# Shaping a nanobody interface on a transcriptional regulator

The target, a putative transcriptional regulator from Actinomycetota: MPRRVIAGRPVGELEAEVLRRLWTISAPVTGKQLQAQFADRALAYTTLMTVLARLVGKGLVERVPDGRVMRFRAAGDPDELTAQAIGQLLASARDPRAVLAHLVEDIDDPALAADLAAILDRARRT

The starting nanobody: QVQLQESGGGLVQPGGSLRLSCAASGTTIEELVLGWYRQAPGKERELVASIDNDGDTGYAESVEGRFTISRDNVKNTLYLQMNSLKPEDTAMYYCRDIFDPSWGQGTQVTVSS

Co-folded model of the target and the binder:
Amino acid sequence: MPRRVIAGRPVGELEAEVLRRLWTISAPVTGKQLQAQFADRALAYTTLMTVLARLVGKGLVERVPDGRVMRFRAAGDPDELTAQAIGQLLASARDPRAVLAHLVEDIDDPALAADLAAILDRARRT
Amino acid sequence: QVQLQESGGGLVQPGGSLRLSCAASGTTIEELVLGWYRQAPGKERELVASIDNDGDTGYAESVEGRFTISRDNVKNTLYLQMNSLKPEDTAMYYCRDIFDPSWGQGTQVTVSS
Repeated sequence: MPRRVIAGRPVGELEAEVLRRLWTISAPVTGKQLQAQFADRALAYTTLMTVLARLVGKGLVERVPDGRVMRFRAAGDPDELTAQAIGQLLASARDPRAVLAHLVEDIDDPALAADLAAILDRARRT
Repeated sequence: QVQLQESGGGLVQPGGSLRLSCAASGTTIEELVLGWYRQAPGKERELVASIDNDGDTGYAESVEGRFTISRDNVKNTLYLQMNSLKPEDTAMYYCRDIFDPSWGQGTQVTVSS
């Protein structure tokens, strides 16, 4: 299977899912609190801790000591990580240009369309 | 740097019990997130039991109800009590701070019918 890359690091499917759930949680959380986010999957605590240790080793998750407990949060900017994930989907697409054309055609939000135009215009001037 | 030394492995019959020890030196274990891992021949190392620095424990499904992780902060020692042992538990066992990439020598557990 093609490997996912997040922030320049290869990650597995469960690692990517754990990281995405940490993005959703704005505050640092304990391993038990994070495990509760996987109640629908019956994820074993030792499996989650193994994944967290891998993500910490890759610099994608930060440990945040809080007195006698250890908490975890995603390292870096969630929007940058989301943009990298979108880029990976495009790189693996059959026809990335066609995918972009569909996405642009489906923009229903005039403010988002204007923001995109402004962002692209700034990038061209640098 | 923490130095961890595993001991207590051996040969045991199915249904038997063993207690593994992990003696720490160079630091206190009280503030570490610790685990016992095992590696069967031809398999990857797997975390089977963990204890965090506030004492909460977790277990792999394959050992839950049979294995108990504990620590003695006075003796600076981590333990794994293994009961109702099965041939499938045969592996090299390692203790580790789960966020430290280094590995010790391990201790062999062999469950032979």

Residues are numbered sequentially along each chain, with no antibody scheme. All structures and outcomes here are computed, and none has been tested experimentally.

The target site includes helical residues K32, Y45, T46, M49, A53 and V56, strand residues R63, V69 and F72, and R68 in a loop. In the nanobody's CDR3, F99 rests against target M49, A53, V56, R63 and F72. In CDR1, E30 forms a salt bridge with target R68, while CDR2 reaches target K32, R68 and V69, and framework L47 meets target T46.

Each design is built on and compared with the reference, the best design so far. Swaps are always in the nanobody, and target residues are labelled as such.

## CDR3 and the hydrophobic patch

The first swap, I98→L in CDR3, is predicted to be neutral. Both side chains lie against target M49. They have the same size and greasy character, so the position of the branch seems to matter little. The starting design remains the reference.

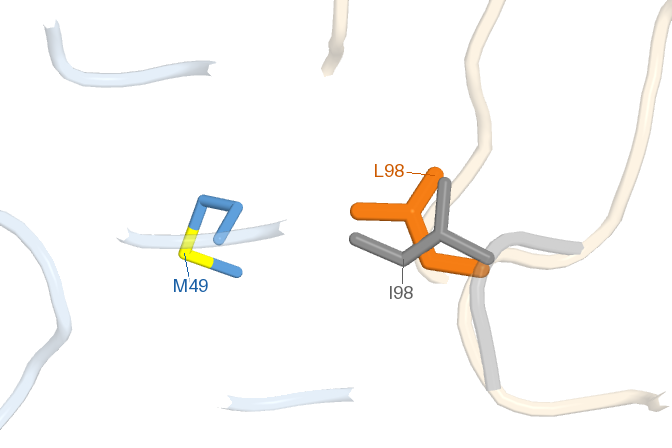
I98→L beside target M49, with the old side chain gray, the new one orange and target residues blue. Only one of the repeated predictions is pictured each time, with dashes for its possible hydrogen bonds; only those that persist from model to model count as bonds in the text.

With G58→L and Y59→Q in CDR2 and F99→I in CDR3, predicted binding is weaker. G58 and Y59 only graze the target near its T46, whereas F99 spans a broad, mostly nonpolar patch. Isoleucine may cover that patch poorly, but the design has no reliable placement, and any of the swaps could be responsible.

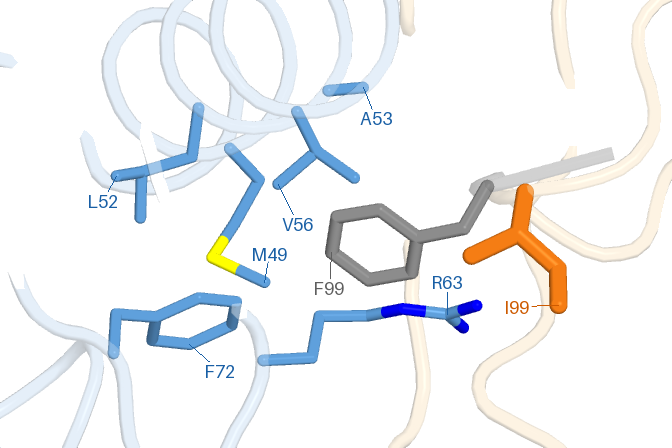
F99→I, laid onto the earlier pose, with target M49, L52, A53, V56, R63 and F72.

Combining N53→R and G58→F in CDR2 with F99→S is predicted to be deleterious. N53 lies against target R68, so arginine could bring like charges together, while serine gives up the ring at 99. The pose is uncertain, leaving both explanations tentative.

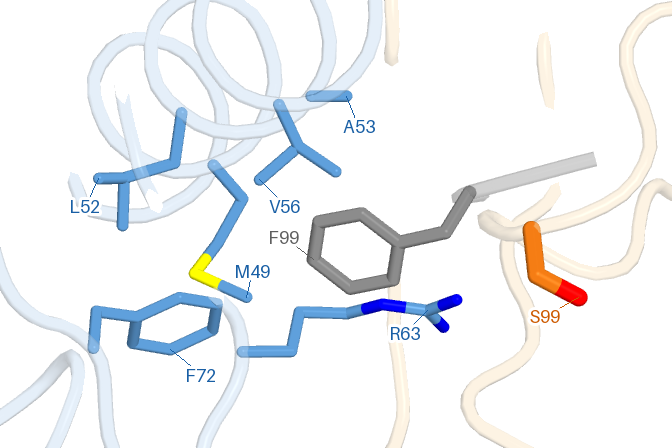
F99→S, laid onto the earlier pose, with target M49, L52, A53, V56, R63 and F72.

## CDR2 and the neighbouring loops

The CDR2 pair S50→T and T57→I is predicted to be beneficial. S50 only brushes target Y45, but T50 settles against it, plausibly through its extra methyl group. I57 keeps the hydrogen bond to target K32, which uses the nanobody's backbone. A60 loses its backbone hydrogen bond to target T46, and F99 its contact with target M49. Both swaps enter the reference.

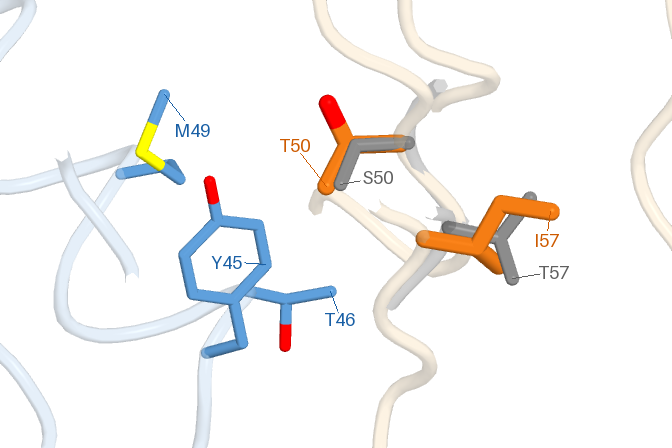
S50→T and T57→I, with target Y45, T46 and M49.

For N53→K, I98→V and F99→W together, predicted binding is much weaker, and no dependable pose emerges. Lysine adds positive charge near target R68, valine shortens the side chain touching target M49, and tryptophan may be too large for the F99 patch. Their effects cannot be separated.

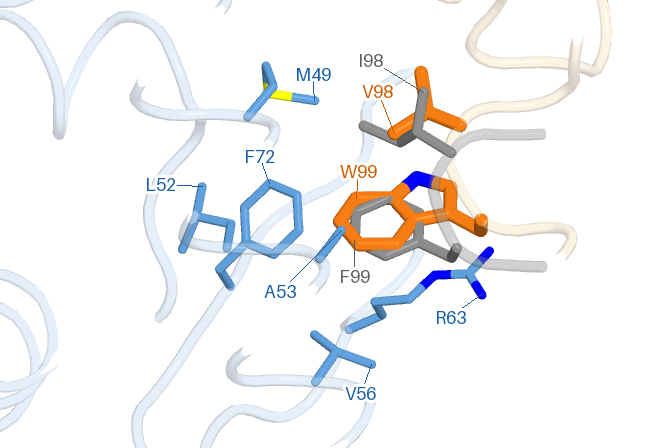
F99→W and I98→V, with target M49, L52, A53, V56, R63 and F72.

E30→V in CDR1 with G58→N is predicted to be neutral. Valine gives up the salt bridge to target R68, while N58 hydrogen bonds to target K32 and leans on target Y45. Elsewhere, D54 gains a backbone hydrogen bond with target R68 and F99 regains target M49, but T50 and D56 lose their contacts with target Y45 and K32, respectively. Gains and losses may cancel, and the reference stands.

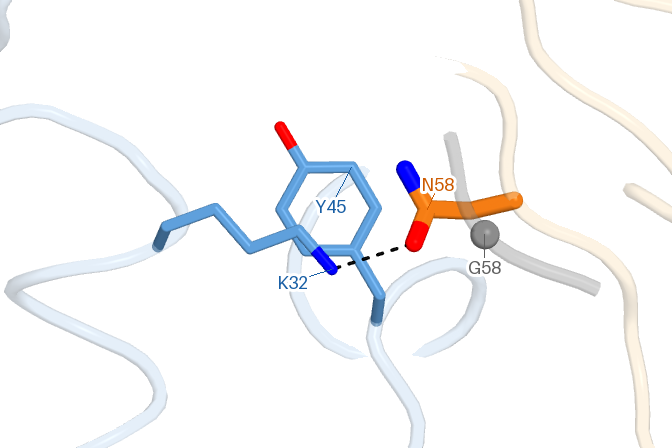
G58→N, with target K32 and Y45.

D54→P and G58→D, both in CDR2, are predicted to be strongly deleterious. D54 sits against target V69, and proline there could distort the loop, while aspartate puts a charge beside target Y45 and T46. With the binding mode unresolved, neither idea is confirmed.

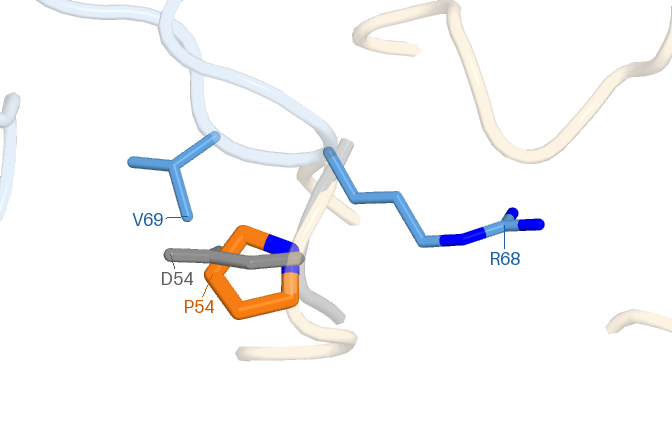
D54→P, with target R68 and V69.

Predicted binding is much weaker with T50→S, G58→L and Y59→G. Serine removes the methyl group near target Y45, leucine adds bulk nearby, and glycine may loosen the nanobody's strand. The complex cannot be placed reliably. Since the starting design accommodates S50, that swap alone is unlikely to explain the lost pose.

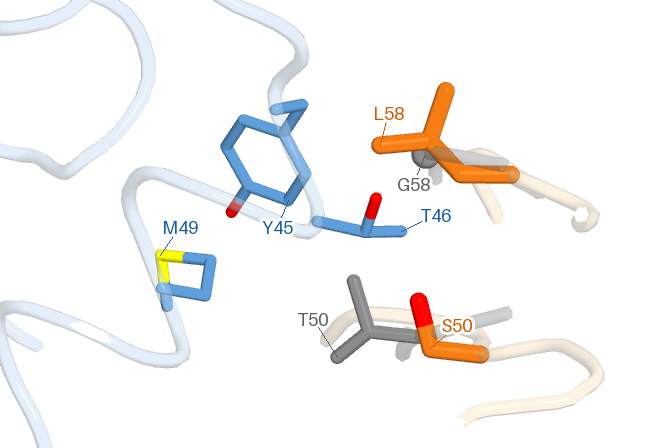
G58→L and T50→S, with target Y45, T46 and M49.

On its own, F99→K is predicted to be strongly deleterious. The ring that lies across target A53, V56, R63 and F72 becomes a flexible, charged chain, and no convincing pose remains. A positive charge probably suits neither the nonpolar surface nor target R63. Here the loss can be assigned to position 99.

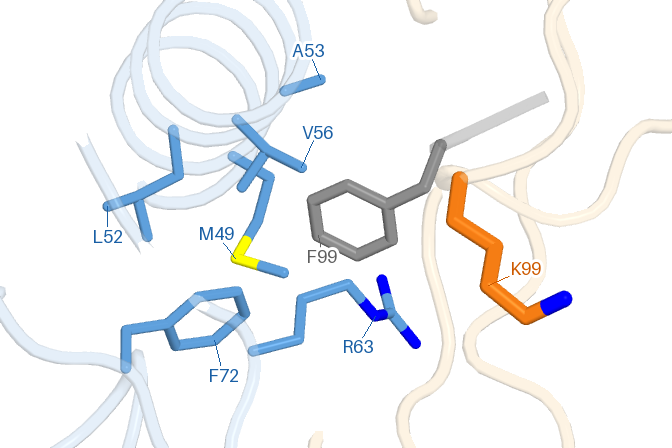
F99→K, with target M49, L52, A53, V56, R63 and F72.

## CDR2 between target K32 and R68

The single swap D56→N is predicted to be beneficial. Both residues rest against target K32, and D54 loses its contact with target V69. The contacts do not explain the gain, especially as aspartate might seem the natural partner for lysine. N56 joins the reference.

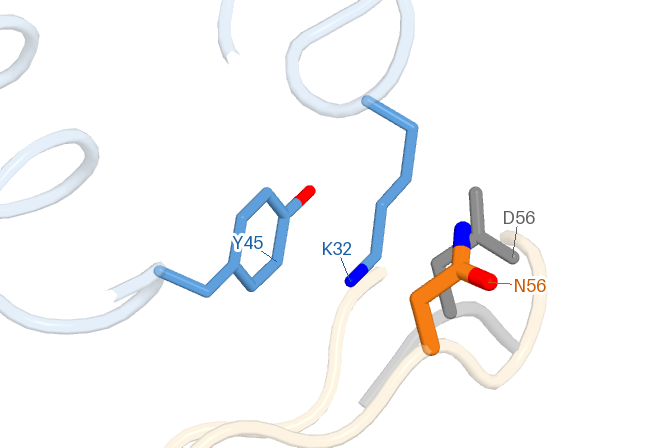
D56→N, with target K32 and Y45.

N56→G with G58→L gives much weaker predicted binding and no trustworthy pose. Glycine removes the side chain that meets target K32, and leucine may crowd target Y45 and T46. Every design with L58 so far has lost ground, though always alongside other swaps.

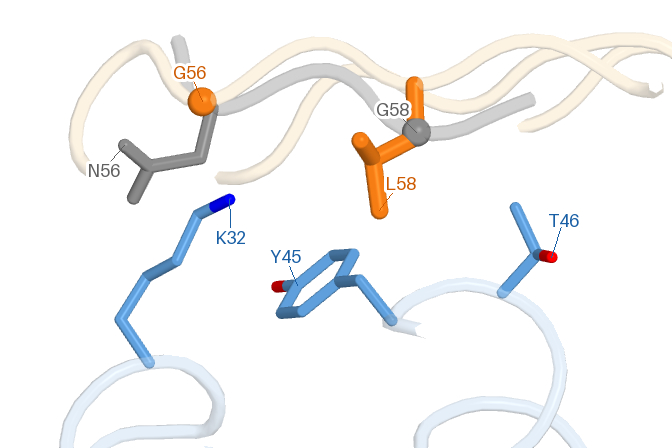
G58→L and N56→G, with target K32, Y45 and T46.

With N53→Q, D54→E and I98→V, predicted binding is stronger. The CDR2 side chains each grow by one methylene, which plausibly turns glancing contacts into firmer ones: Q53 with target R68, and E54 with target V69. V98 still touches target M49, although T50 slips off target Y45. All three swaps are carried forward, and V98 looks an unlikely sole cause of the earlier loss with K53 and W99.

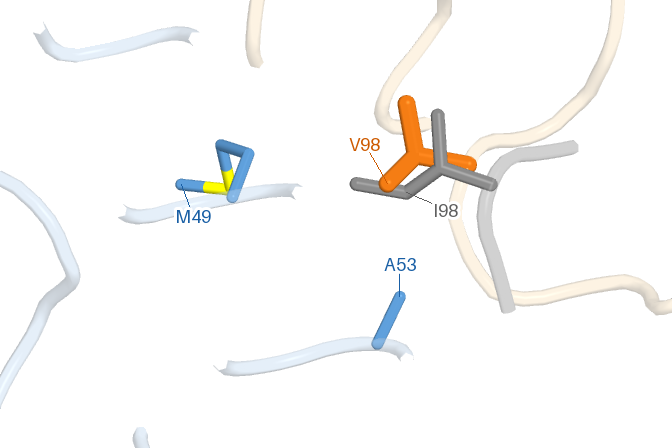
I98→V, with target M49 and A53.

Restoring starting residues through T50→S, Q53→N and I57→T is predicted to be strongly deleterious. T50 now rests on target T46, which serine only skims, and F99 loses a regained contact with target M49. Position 57 just brushes target Y45 either way. N53 actually adds a hydrogen bond to the backbone of target R68 and a contact with target V69, so local gains need not improve the whole design.

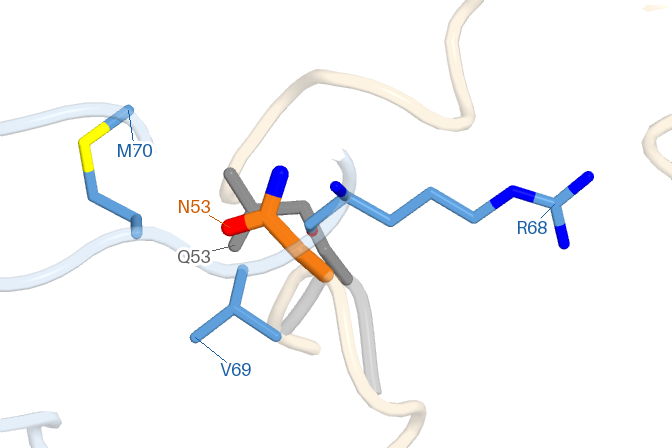
Q53→N, with target R68, V69 and M70.

## CDR1 and the rim of the site

V33→I in CDR1 with D100→G in CDR3 is predicted to be beneficial. V33 hardly reaches target M49, while the longer isoleucine fits against it. Q53 also gains a hydrogen bond to the backbone of target R68 and a contact with target V69. Position 100 makes no lasting target contact in either form, but may act through loop shape or charge. The pair enters the reference.

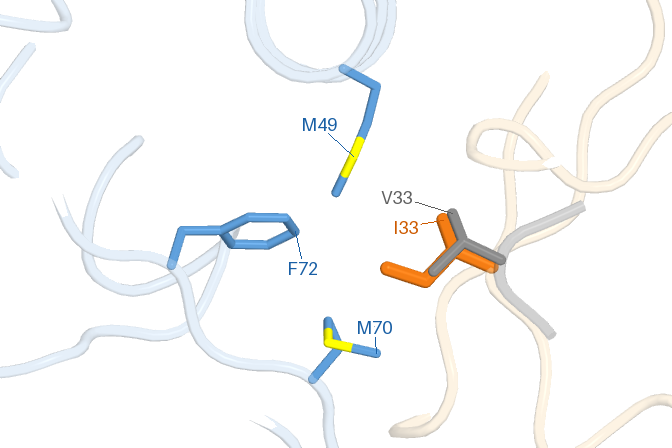
V33→I, with target M49, M70 and F72.

Predicted binding is much weaker for E54→Y with G58→S, and the pose becomes uncertain. Tyrosine replaces the acid beside target V69 with a bulky ring, while serine adds a side chain near target Y45. Size alone is a poor explanation at 58, where the larger asparagine was accommodated.

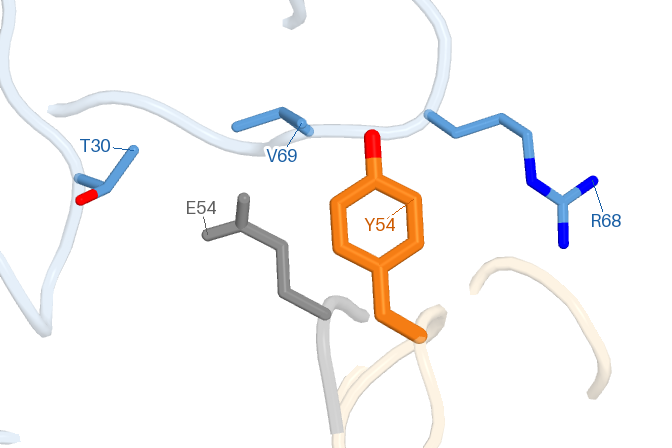
E54→Y, with target T30, R68 and V69.

E30→Y, I33→L and Y59→L together are predicted to be deleterious. Y30 touches target R68 but cannot form the salt bridge. L33 still meets target M49, and L59 stays peripheral. Q53 loses its hydrogen bond to target R68 and its contact with target V69, and F99 loses target M49, suggesting a shift across the interface. The reference is unchanged.

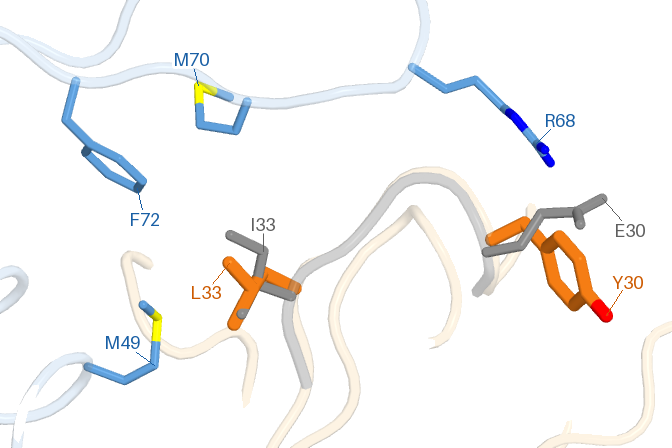
I33→L and E30→Y, with target M49, R68, M70 and F72.

## What the target asks of a binder

The best design carries V33→I, S50→T, N53→Q, D54→E, D56→N, T57→I, I98→V and D100→G. Its predicted binding is much stronger than the starting design's, and its interface is modelled with confidence.

Its sequence: QVQLQESGGGLVQPGGSLRLSCAASGTTIEELILGWYRQAPGKERELVATIDQEGNIGYAESVEGRFTISRDNVKNTLYLQMNSLKPEDTAMYYCRDVFGPSWGQGTQVTVSS

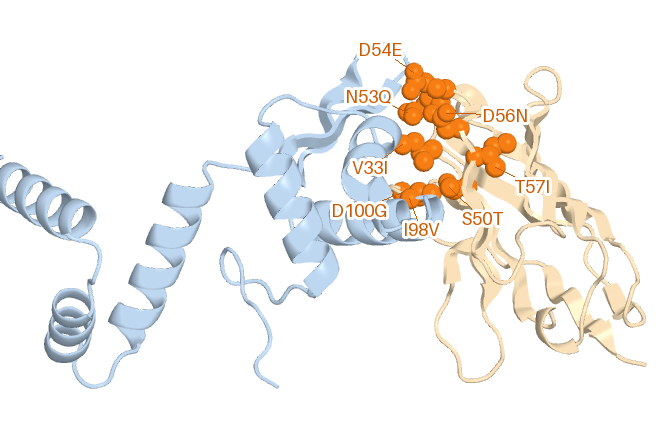
The final complex, with the target pale blue, the nanobody pale orange and side chains that differ from the start as orange spheres.

The predictions favor phenylalanine at 99, covering target M49, L52, A53, V56, R63 and F72. Every design replacing it fares worse, although only lysine is tested alone. Beside it, they favor aliphatic residues near target M49, with isoleucine at 33 and some latitude at 98.

Around target Y45 and T46, the favored arrangement has T50 touching both, L47 against target T46 and D52 hydrogen bonding to target Y45. I57 accompanies T50, so their contributions remain unseparated. Target K32 is predicted to prefer asparagine to aspartate at 56. Target R68 and V69 are served by the long polar side chains of Q53 and E54, with E30 supplying a salt bridge whose loss is tolerated only in the design with N58.

The predictions argue most directly against lysine at 99. More tentatively, because they come with other swaps, they disfavor positive charge at 53, proline or tyrosine at 54, glycine at 56, replacing Y59, and anything tried at 58 other than glycine or asparagine.